Student: The target is an SCP2 sterol-binding domain-containing protein from a Candidatus Helarchaeota archaeon: MATVDDVINWVKTLADKINNQKANKEIIKKWIKKNYWGKIISWKMDGKGFFLIITRDGEAKFGTGDYPSPEVTMLISPDAFMELLKKDPYTGLKGMLTTNQLVIRGNLNEANKFLGAVKEILK

The starting antibody Fv, numbered sequentially along its heavy (HC) and light (LC) chains, is: VH: EVQLVESGGGVVQPGRSLRLSCAASGFTFSDYNMHWVRQAPGKGPEWVAVIVSNGGFPHSADSVKGRFTISRDNSFNTLYLQMNSLGPEDTAVYYCARQYRPRRPYKPNSYFDFWGQGTLVTVSS VL: QSVLTQPPSVSGAPGQRVTISCTGSSSNIGAGLSVHWYQQLPGRAPKLLIFDNNKRSSGVPDRFSGSKSGTSASLAITGLQTEDEAYYYCQSYDDSTADFVFGGGTKVTVL

The two are predicted to dock like this:
Amino acid sequence: MATVDDVINWVKTLADKINNQKANKEIIKKWIKKNYWGKIISWKMDGKGFFLIITRDGEAKFGTGDYPSPEVTMLISPDAFMELLKKDPYTGLKGMLTTNQLVIRGNLNEANKFLGAVKEILK
Amino acid sequence: EVQLVESGGGVVQPGRSLRLSCAASGFTFSDYNMHWVRQAPGKGPEWVAVIVSNGGFPHSADSVKGRFTISRDNSFNTLYLQMNSLGPEDTAVYYCARQYRPRRPYKPNSYFDFWGQGTLVTVSS
Amino acid sequence: QSVLTQPPSVSGAPGQRVTISCTGSSSNIGAGLSVHWYQQLPGRAPKLLIFDNNKRSSGVPDRFSGSKSGTSASLAITGLQTEDEAYYYCQSYDDSTADFVFGGGTKVTVL
């Protein structure tokens, strides 16, 4: 069974992979695309909040707590999130949203695009 | 008090279109996944479609895919079903149904805790 | 045809026990997805009776109970009463299609 700390460590590892490899920065910048300010994705997981900021230059910054007005917040259990990462992003989001395993605040399309970029980075 | 009130049913000829509406009240509509479920005379219910609480990821049964479109307007607390290319097999009472929403997303849930009274659609030549 | 299979009817005298089966497949009930039950009185919309296999909805008497095993589920009504005469439907989720799926229904007749 995954824990919140397992997911936090995964997010930190993703941030390191983005920051330390130019190819990964170019991939995540596709998610940002036309967004002038960069983008924020956040999680609420077992009572804990944490977030990832991607600047327009592709720099990734992890933080804990609540971030005001992120592009999307995923309310999801650690196990469900780890399962979501194993699936095609659209199919995974549909199944988890329609069964209330995932609740999204904000833009669903941004969640789909983010997970698409993540899967490309982590091939 | 939770209320779901369907409207827009009627008698139509095969090949025609109808648009159903469901007015929701007594709860925060935008928090809930919403469904259409139909029941042909003398038959059990058949799930038709779902739309996620914020309007994304509409999904429908194969029997209506490409012909029916579920949508919602959260500012007016209203669920819709656009039904195109209707046939006799679409004759049914159409119910608006609310999916239970847990406080926390721990396990899959898939049950309908409230149903409207339904609106009858008859497809007859 | 319905995705979940139920007997078309069952009957019992007042005070007796009746059971209603609901059979699915490996992609729904057999995949560990929960089974829910609805009661439909004549001329009315279905109403939630049992959710998450064995939990009673608010106001449902404890003579209604549910269970699930393998690819099948069962609704039991003990102490059968005349007001229990209705149609009963099982419902689940199919993991392979992302569809919500129903049984064809069972009419309970009180003799």

Tutor: All structures and binding outcomes here are computed predictions, not measurements.

Student: The first mutant combines HC G56I in CDR-H2 with P108S and N109H in CDR-H3. Gly56 grazes target Leu108, Pro108 rests on target Thr99 and Gln101, and Asn109 hydrogen-bonds to target Thr99 and Asn100. Is affinity likely to rise or fall?

Tutor: Neither; predicted affinity holds. Ile56 reaches target Ile104, but Ser108 keeps only Gln101, and His109 loses both bonds. Gains and losses may cancel. The starting design remains the baseline.

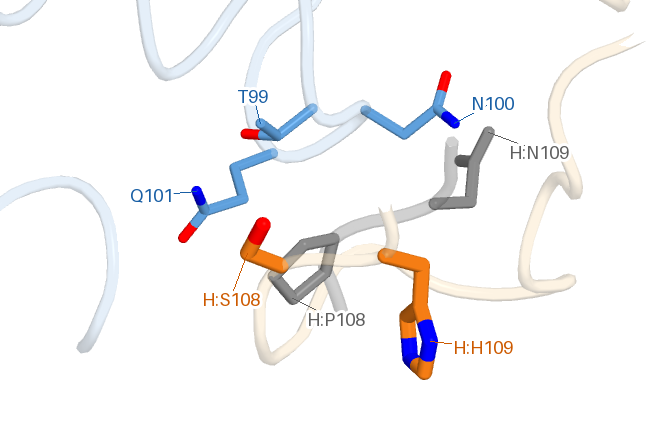
HC N109H and P108S, old side chains gray and new orange, with target Thr99, Asn100 and Gln101 in blue. In every panel, a dashed line is a polar contact in that particular model; the text counts only contacts that most of the models share.

Student: HC Asn33, in CDR-H1, hydrogen-bonds to the backbone of target Leu97. Where does N33F stand against the baseline?

Tutor: Far behind in predicted binding. Phenylalanine meets target Thr98 but cannot make that bond, and HC Tyr100 loses its bond to target Asn100. The ring probably crowds a snug polar site.

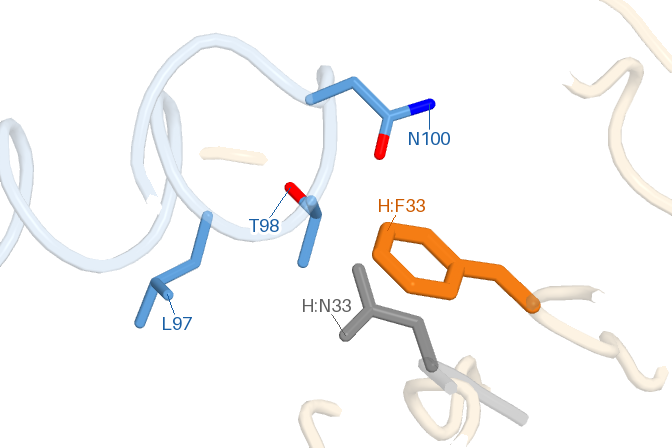
HC N33F with target Leu97, Thr98 and Asn100.

Student: HC Asn109 pairs backbones with target Thr99, and both touches and bonds to target Asn100. Would N109I bind less well?

Tutor: Yes, it is predicted to. The backbone bond survives, but the Asn100 contacts go, suggesting that the amide helps here.

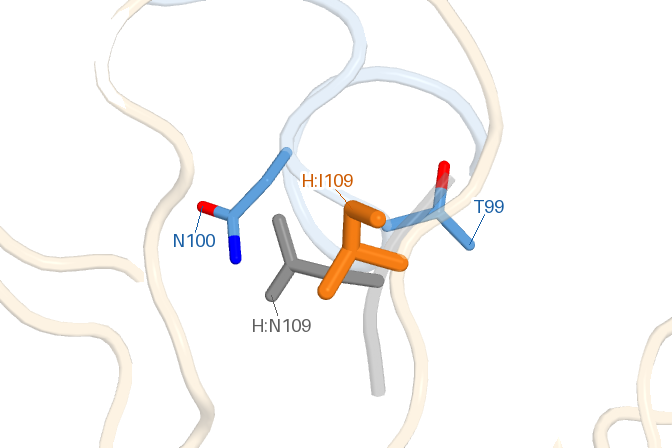
HC N109I with target Thr99 and Asn100.

Student: LC Ala98, in CDR-L3, brushes target Lys94. Would a colleague be right that A98G binds more poorly?

Tutor: No, modelled binding is comparable. Glycine makes no lasting contact, so the methyl group apparently contributes little.

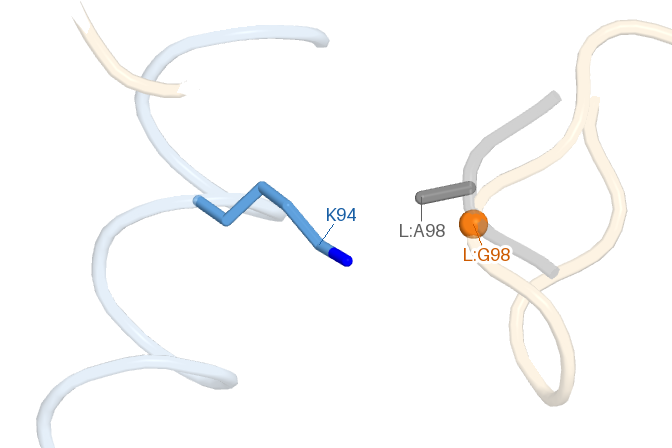
LC A98G with target Lys94.

Student: HC Pro105, in CDR-H3, lies against target Leu75, Ile76 and Gln101. P105L: good idea or bad?

Tutor: Neither, really; computed binding holds steady. Leucine trades Ile76 for target Leu102 and Val103, seemingly an even exchange.

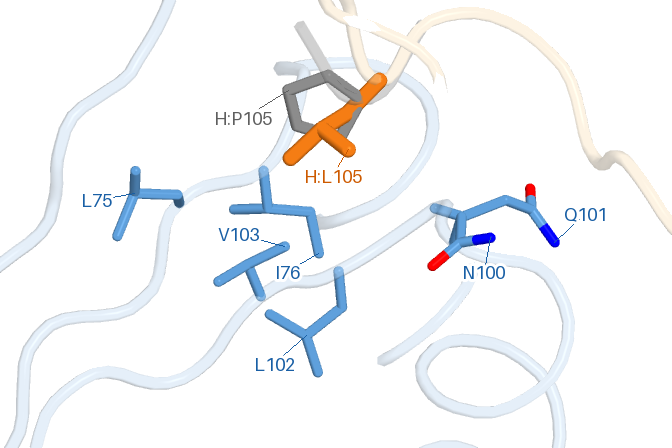
HC P105L with target Leu75, Ile76 and Asn100 through Val103.

Student: Take HC Y100G and R104K with LC Y93K. In CDR-H3, Tyr100's backbone bonds to target Asn100, and Arg104 skims target Asp46 and Gly47. In CDR-L3, Tyr93 leans on target Thr99. Is this a stronger binder?

Tutor: No, it is predicted to be weaker. Gly100 keeps the bond, Lys104 has no stable partner, and Lys93 adds hydrogen bonds to target Gly95 and Thr98. HC Pro105 leaves target Gln101. Glycine may loosen the loop, but no mutation can be singled out.

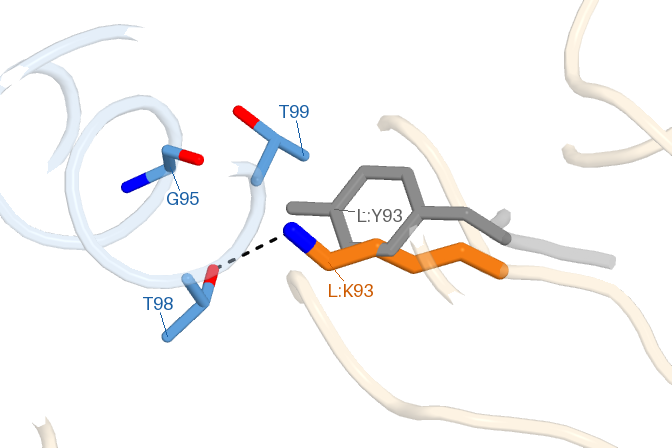
LC Y93K with target Gly95, Thr98 and Thr99.

Student: HC Pro102, in CDR-H3, sits against target Asn100. Is P102S likely to gain or lose affinity?

Tutor: It is expected to lose affinity. Serine drops that contact, and HC Pro105 slips off target Leu75. Proline's rigidity may help shape the loop.

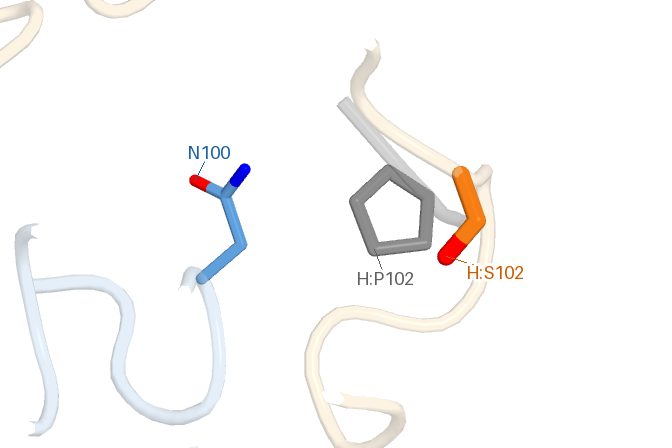
HC P102S with target Asn100.

Student: Where do HC N33H, R101G and N109D together stand? Asn33 bonds to target Leu97, Arg101 in CDR-H3 lies near the similarly charged target Arg105, and Asn109 bonds to target Thr99 and Asn100.

Tutor: Far behind the baseline in the predictions, with no reliable binding arrangement to inspect. Disturbing two hydrogen-bonding positions may outweigh any relief from charge repulsion, though the effects cannot be separated.

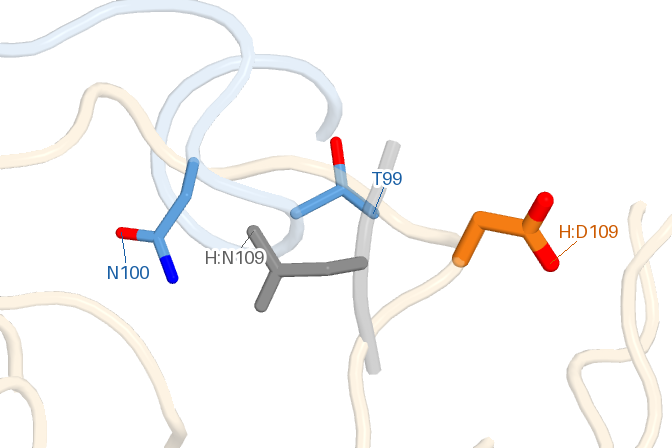
HC N109D, overlaid on the baseline's pose, with target Thr99 and Asn100.

Student: LC Tyr93 rests on target Thr99. Would Y93R bind less well?

Tutor: Yes, predicted binding weakens. Arginine still meets Thr99, but HC Pro105 and Asn109 lose packing against target Gln101 and Asn100, respectively. An aromatic ring may fit better than a flexible, positive side chain, consistent with the mutant containing Y93K.

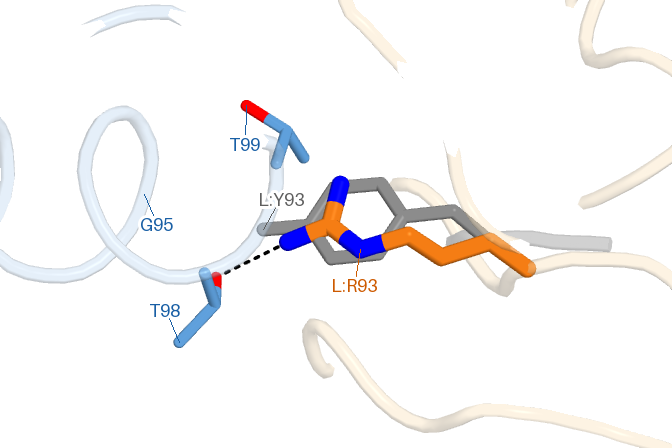
LC Y93R with target Gly95, Thr98 and Thr99.

Student: LC Ala98 only grazes target Lys94. Is it true that A98D binds more poorly?

Tutor: No, it is predicted to bind more strongly, and becomes the baseline. Aspartate also just grazes Lys94, but their opposite charges plausibly attract. Elsewhere, HC His59 gains target Thr98 and HC Pro105 gains target Val103, while HC Asn109 stops packing against target Asn100.

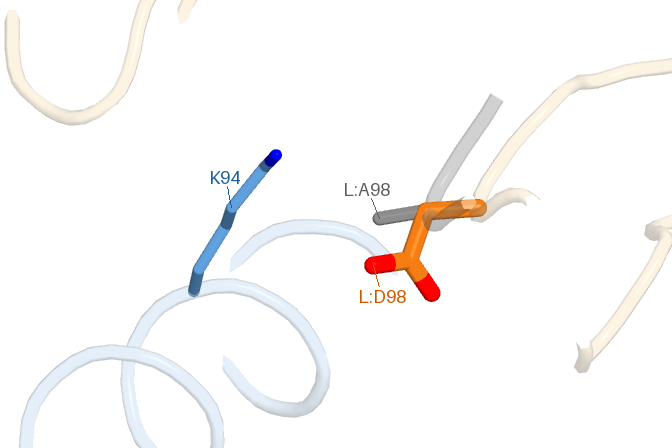
LC A98D with target Lys94.

Student: LC Phe100, in CDR-L3, presses on target Thr98. F100M: good idea or bad?

Tutor: Bad; computed binding drops. Methionine hardly reaches Thr98, and HC His59 loses it too. The flat ring probably fills this space better.

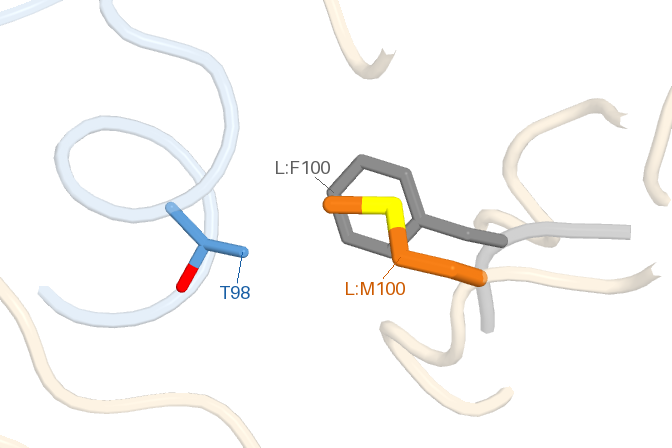
LC F100M with target Thr98.

Student: Consider HC N54L and G55V in CDR-H2, with S110T in CDR-H3. Asn54 brushes target Leu108; the others make no consistent contact. Is this a stronger binder?

Tutor: Yes, stronger by prediction, so all three join LC A98D in the baseline. Leu54 skims target Val103 through Arg105, Val55 nestles against target Ile104 and Leu108, and Thr110 meets target Thr99. Added nonpolar packing is a plausible reason, but the credit belongs to the set.

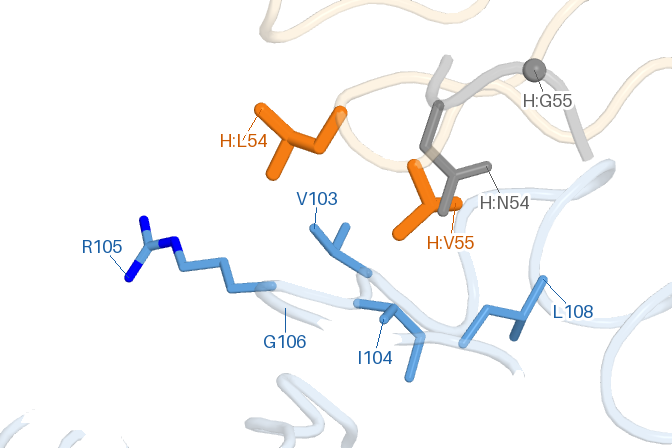
HC N54L and G55V with target Val103, Ile104, Arg105 and Leu108.

Student: HC Asn109 now makes only its backbone bond to target Thr99. Is N109I likely to gain or lose affinity on this baseline?

Tutor: Neither; modelled affinity holds, and the bond stays. Earlier, this mutation removed contacts with target Asn100. Those are already absent, which may be why it is now tolerated.

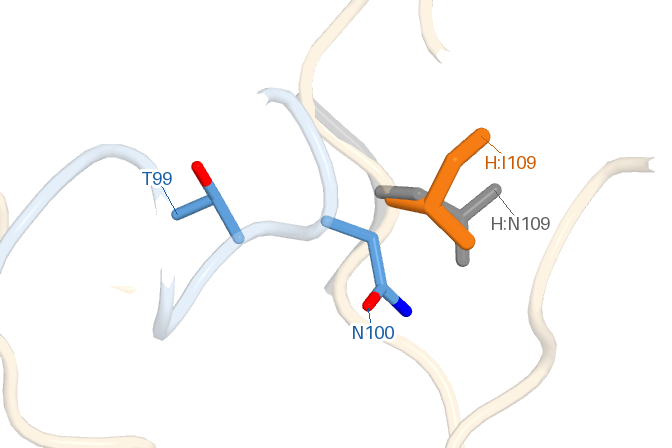
HC N109I with target Thr99 and Asn100.

Student: HC Gln99, in CDR-H3, hydrogen-bonds to the backbone of target Thr98. Where does Q99S stand?

Tutor: Far behind the baseline in predicted binding, and the antibody cannot be placed with confidence. Serine is polar too, but probably too short to reach that backbone.

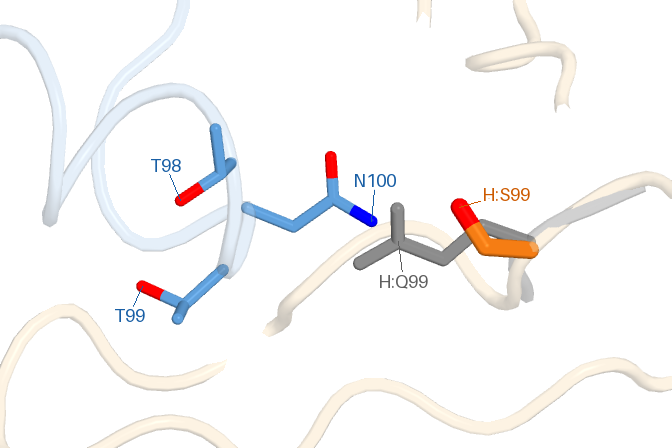
HC Q99S, overlaid on the baseline's pose, with target Thr98, Thr99 and Asn100.

Student: LC Phe100 now touches target Thr98 only lightly. Would F100E bind less well?

Tutor: Yes, much less well by prediction, and no dependable complex emerges. This position typically lies near where HC and LC meet, so replacing the ring with a charge might unsettle the binding surface.

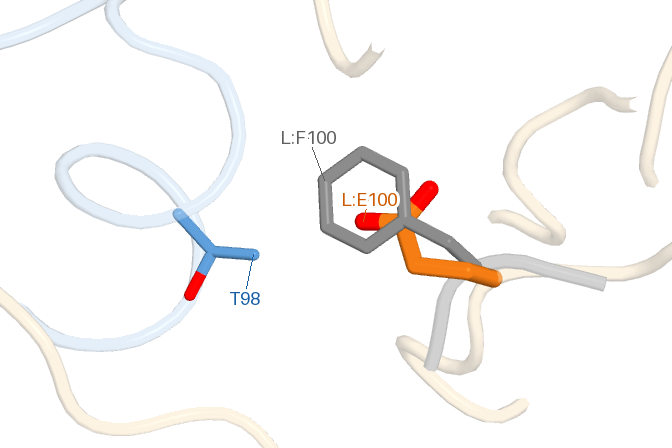
LC F100E with target Thr98.

Student: Take HC Y100P, P102N and Y106F, all in CDR-H3. Tyr100's backbone bonds to target Asn100, Pro102 brushes that residue, and Tyr106 skims target Ser77, Asn100 and Gln101. Would a colleague be right to expect poorer binding?

Tutor: Yes, the predictions agree. Pro100 and Asn102 keep their predecessors' contacts, and Phe106 settles on target Ile76 and Ser77, while HC Pro105 loses target Gln101. These contacts do not clearly explain the decline.

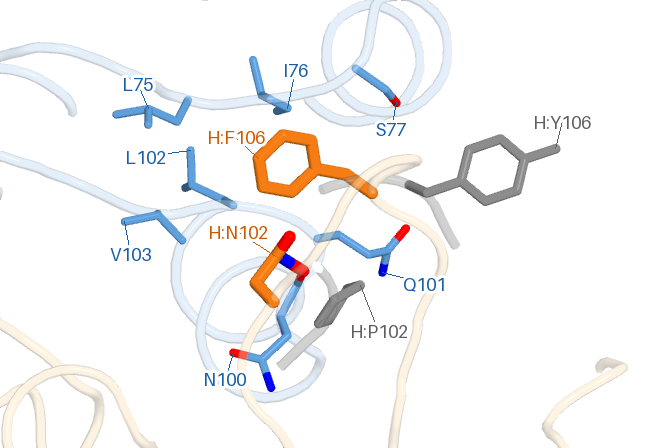
HC Y106F and P102N with target Ile76, Ser77, Asn100 and Gln101.

Student: HC Pro105 lies against target Leu75, Ile76 and Gln101. Is P105Q a stronger binder?

Tutor: No, it is expected to bind about as well, so proline stays. Glutamine contacts target Val103 instead. As with leucine, this surface seems to offer alternative places to pack.

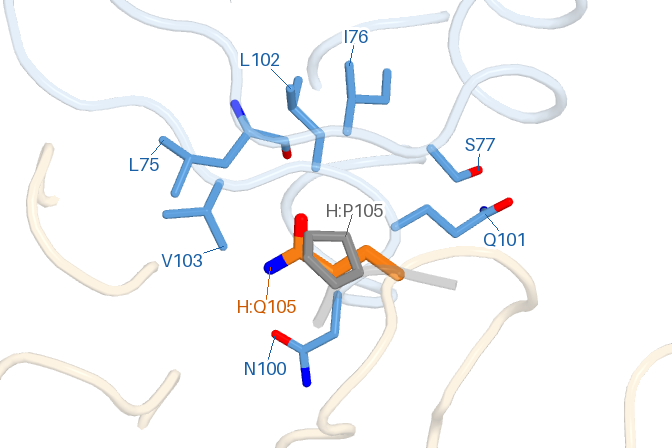
HC P105Q with target Leu75, Ile76, Gln101 and Val103.

Student: Which design is best overall?

Tutor: The one carrying HC N54L, G55V and S110T with LC A98D. It has a confidently modelled interface and is predicted to bind far better than the start: VH: EVQLVESGGGVVQPGRSLRLSCAASGFTFSDYNMHWVRQAPGKGPEWVAVIVSLVGFPHSADSVKGRFTISRDNSFNTLYLQMNSLGPEDTAVYYCARQYRPRRPYKPNTYFDFWGQGTLVTVSS VL: QSVLTQPPSVSGAPGQRVTISCTGSSSNIGAGLSVHWYQQLPGRAPKLLIFDNNKRSSGVPDRFSGSKSGTSASLAITGLQTEDEAYYYCQSYDDSTDDFVFGGGTKVTVL

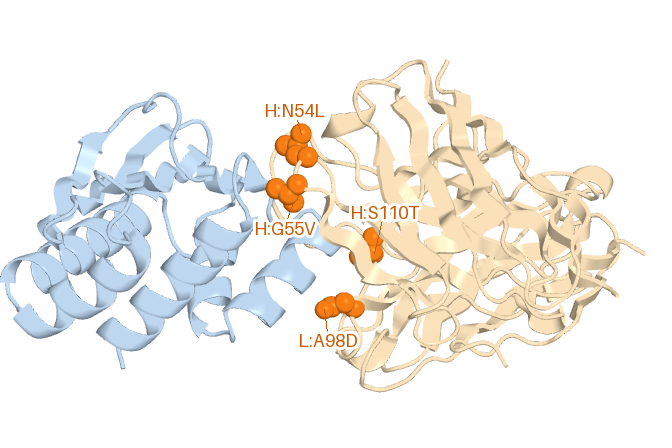
The final complex, target pale blue and antibody pale orange, with mutated side chains as orange spheres.

Student: What does this target want from a binder?

Tutor: The predictions favor hydrogen bonds along target Leu97 through Asn100, made by the amide side chains of HC Asn33 and Gln99 and the backbones of HC Tyr100 and Asn109. Around these, they favor aromatic rings at LC 93 and 100 and proline at HC 102.

They also favor aspartate at LC 98, near target Lys94, which HC Phe57 and His59 contact too. HC Leu54, Val55 and Thr110 are favored as a set, adding packing against target Ile104, Leu108 and Thr99. HC 105 accepts leucine or glutamine, while tolerance at HC 109 depends on the surrounding design.

The predictions argue against a bulky ring at HC 33, a short side chain at HC 99, positive charge at LC 93, and losing the ring at LC 100, especially to an acidic residue.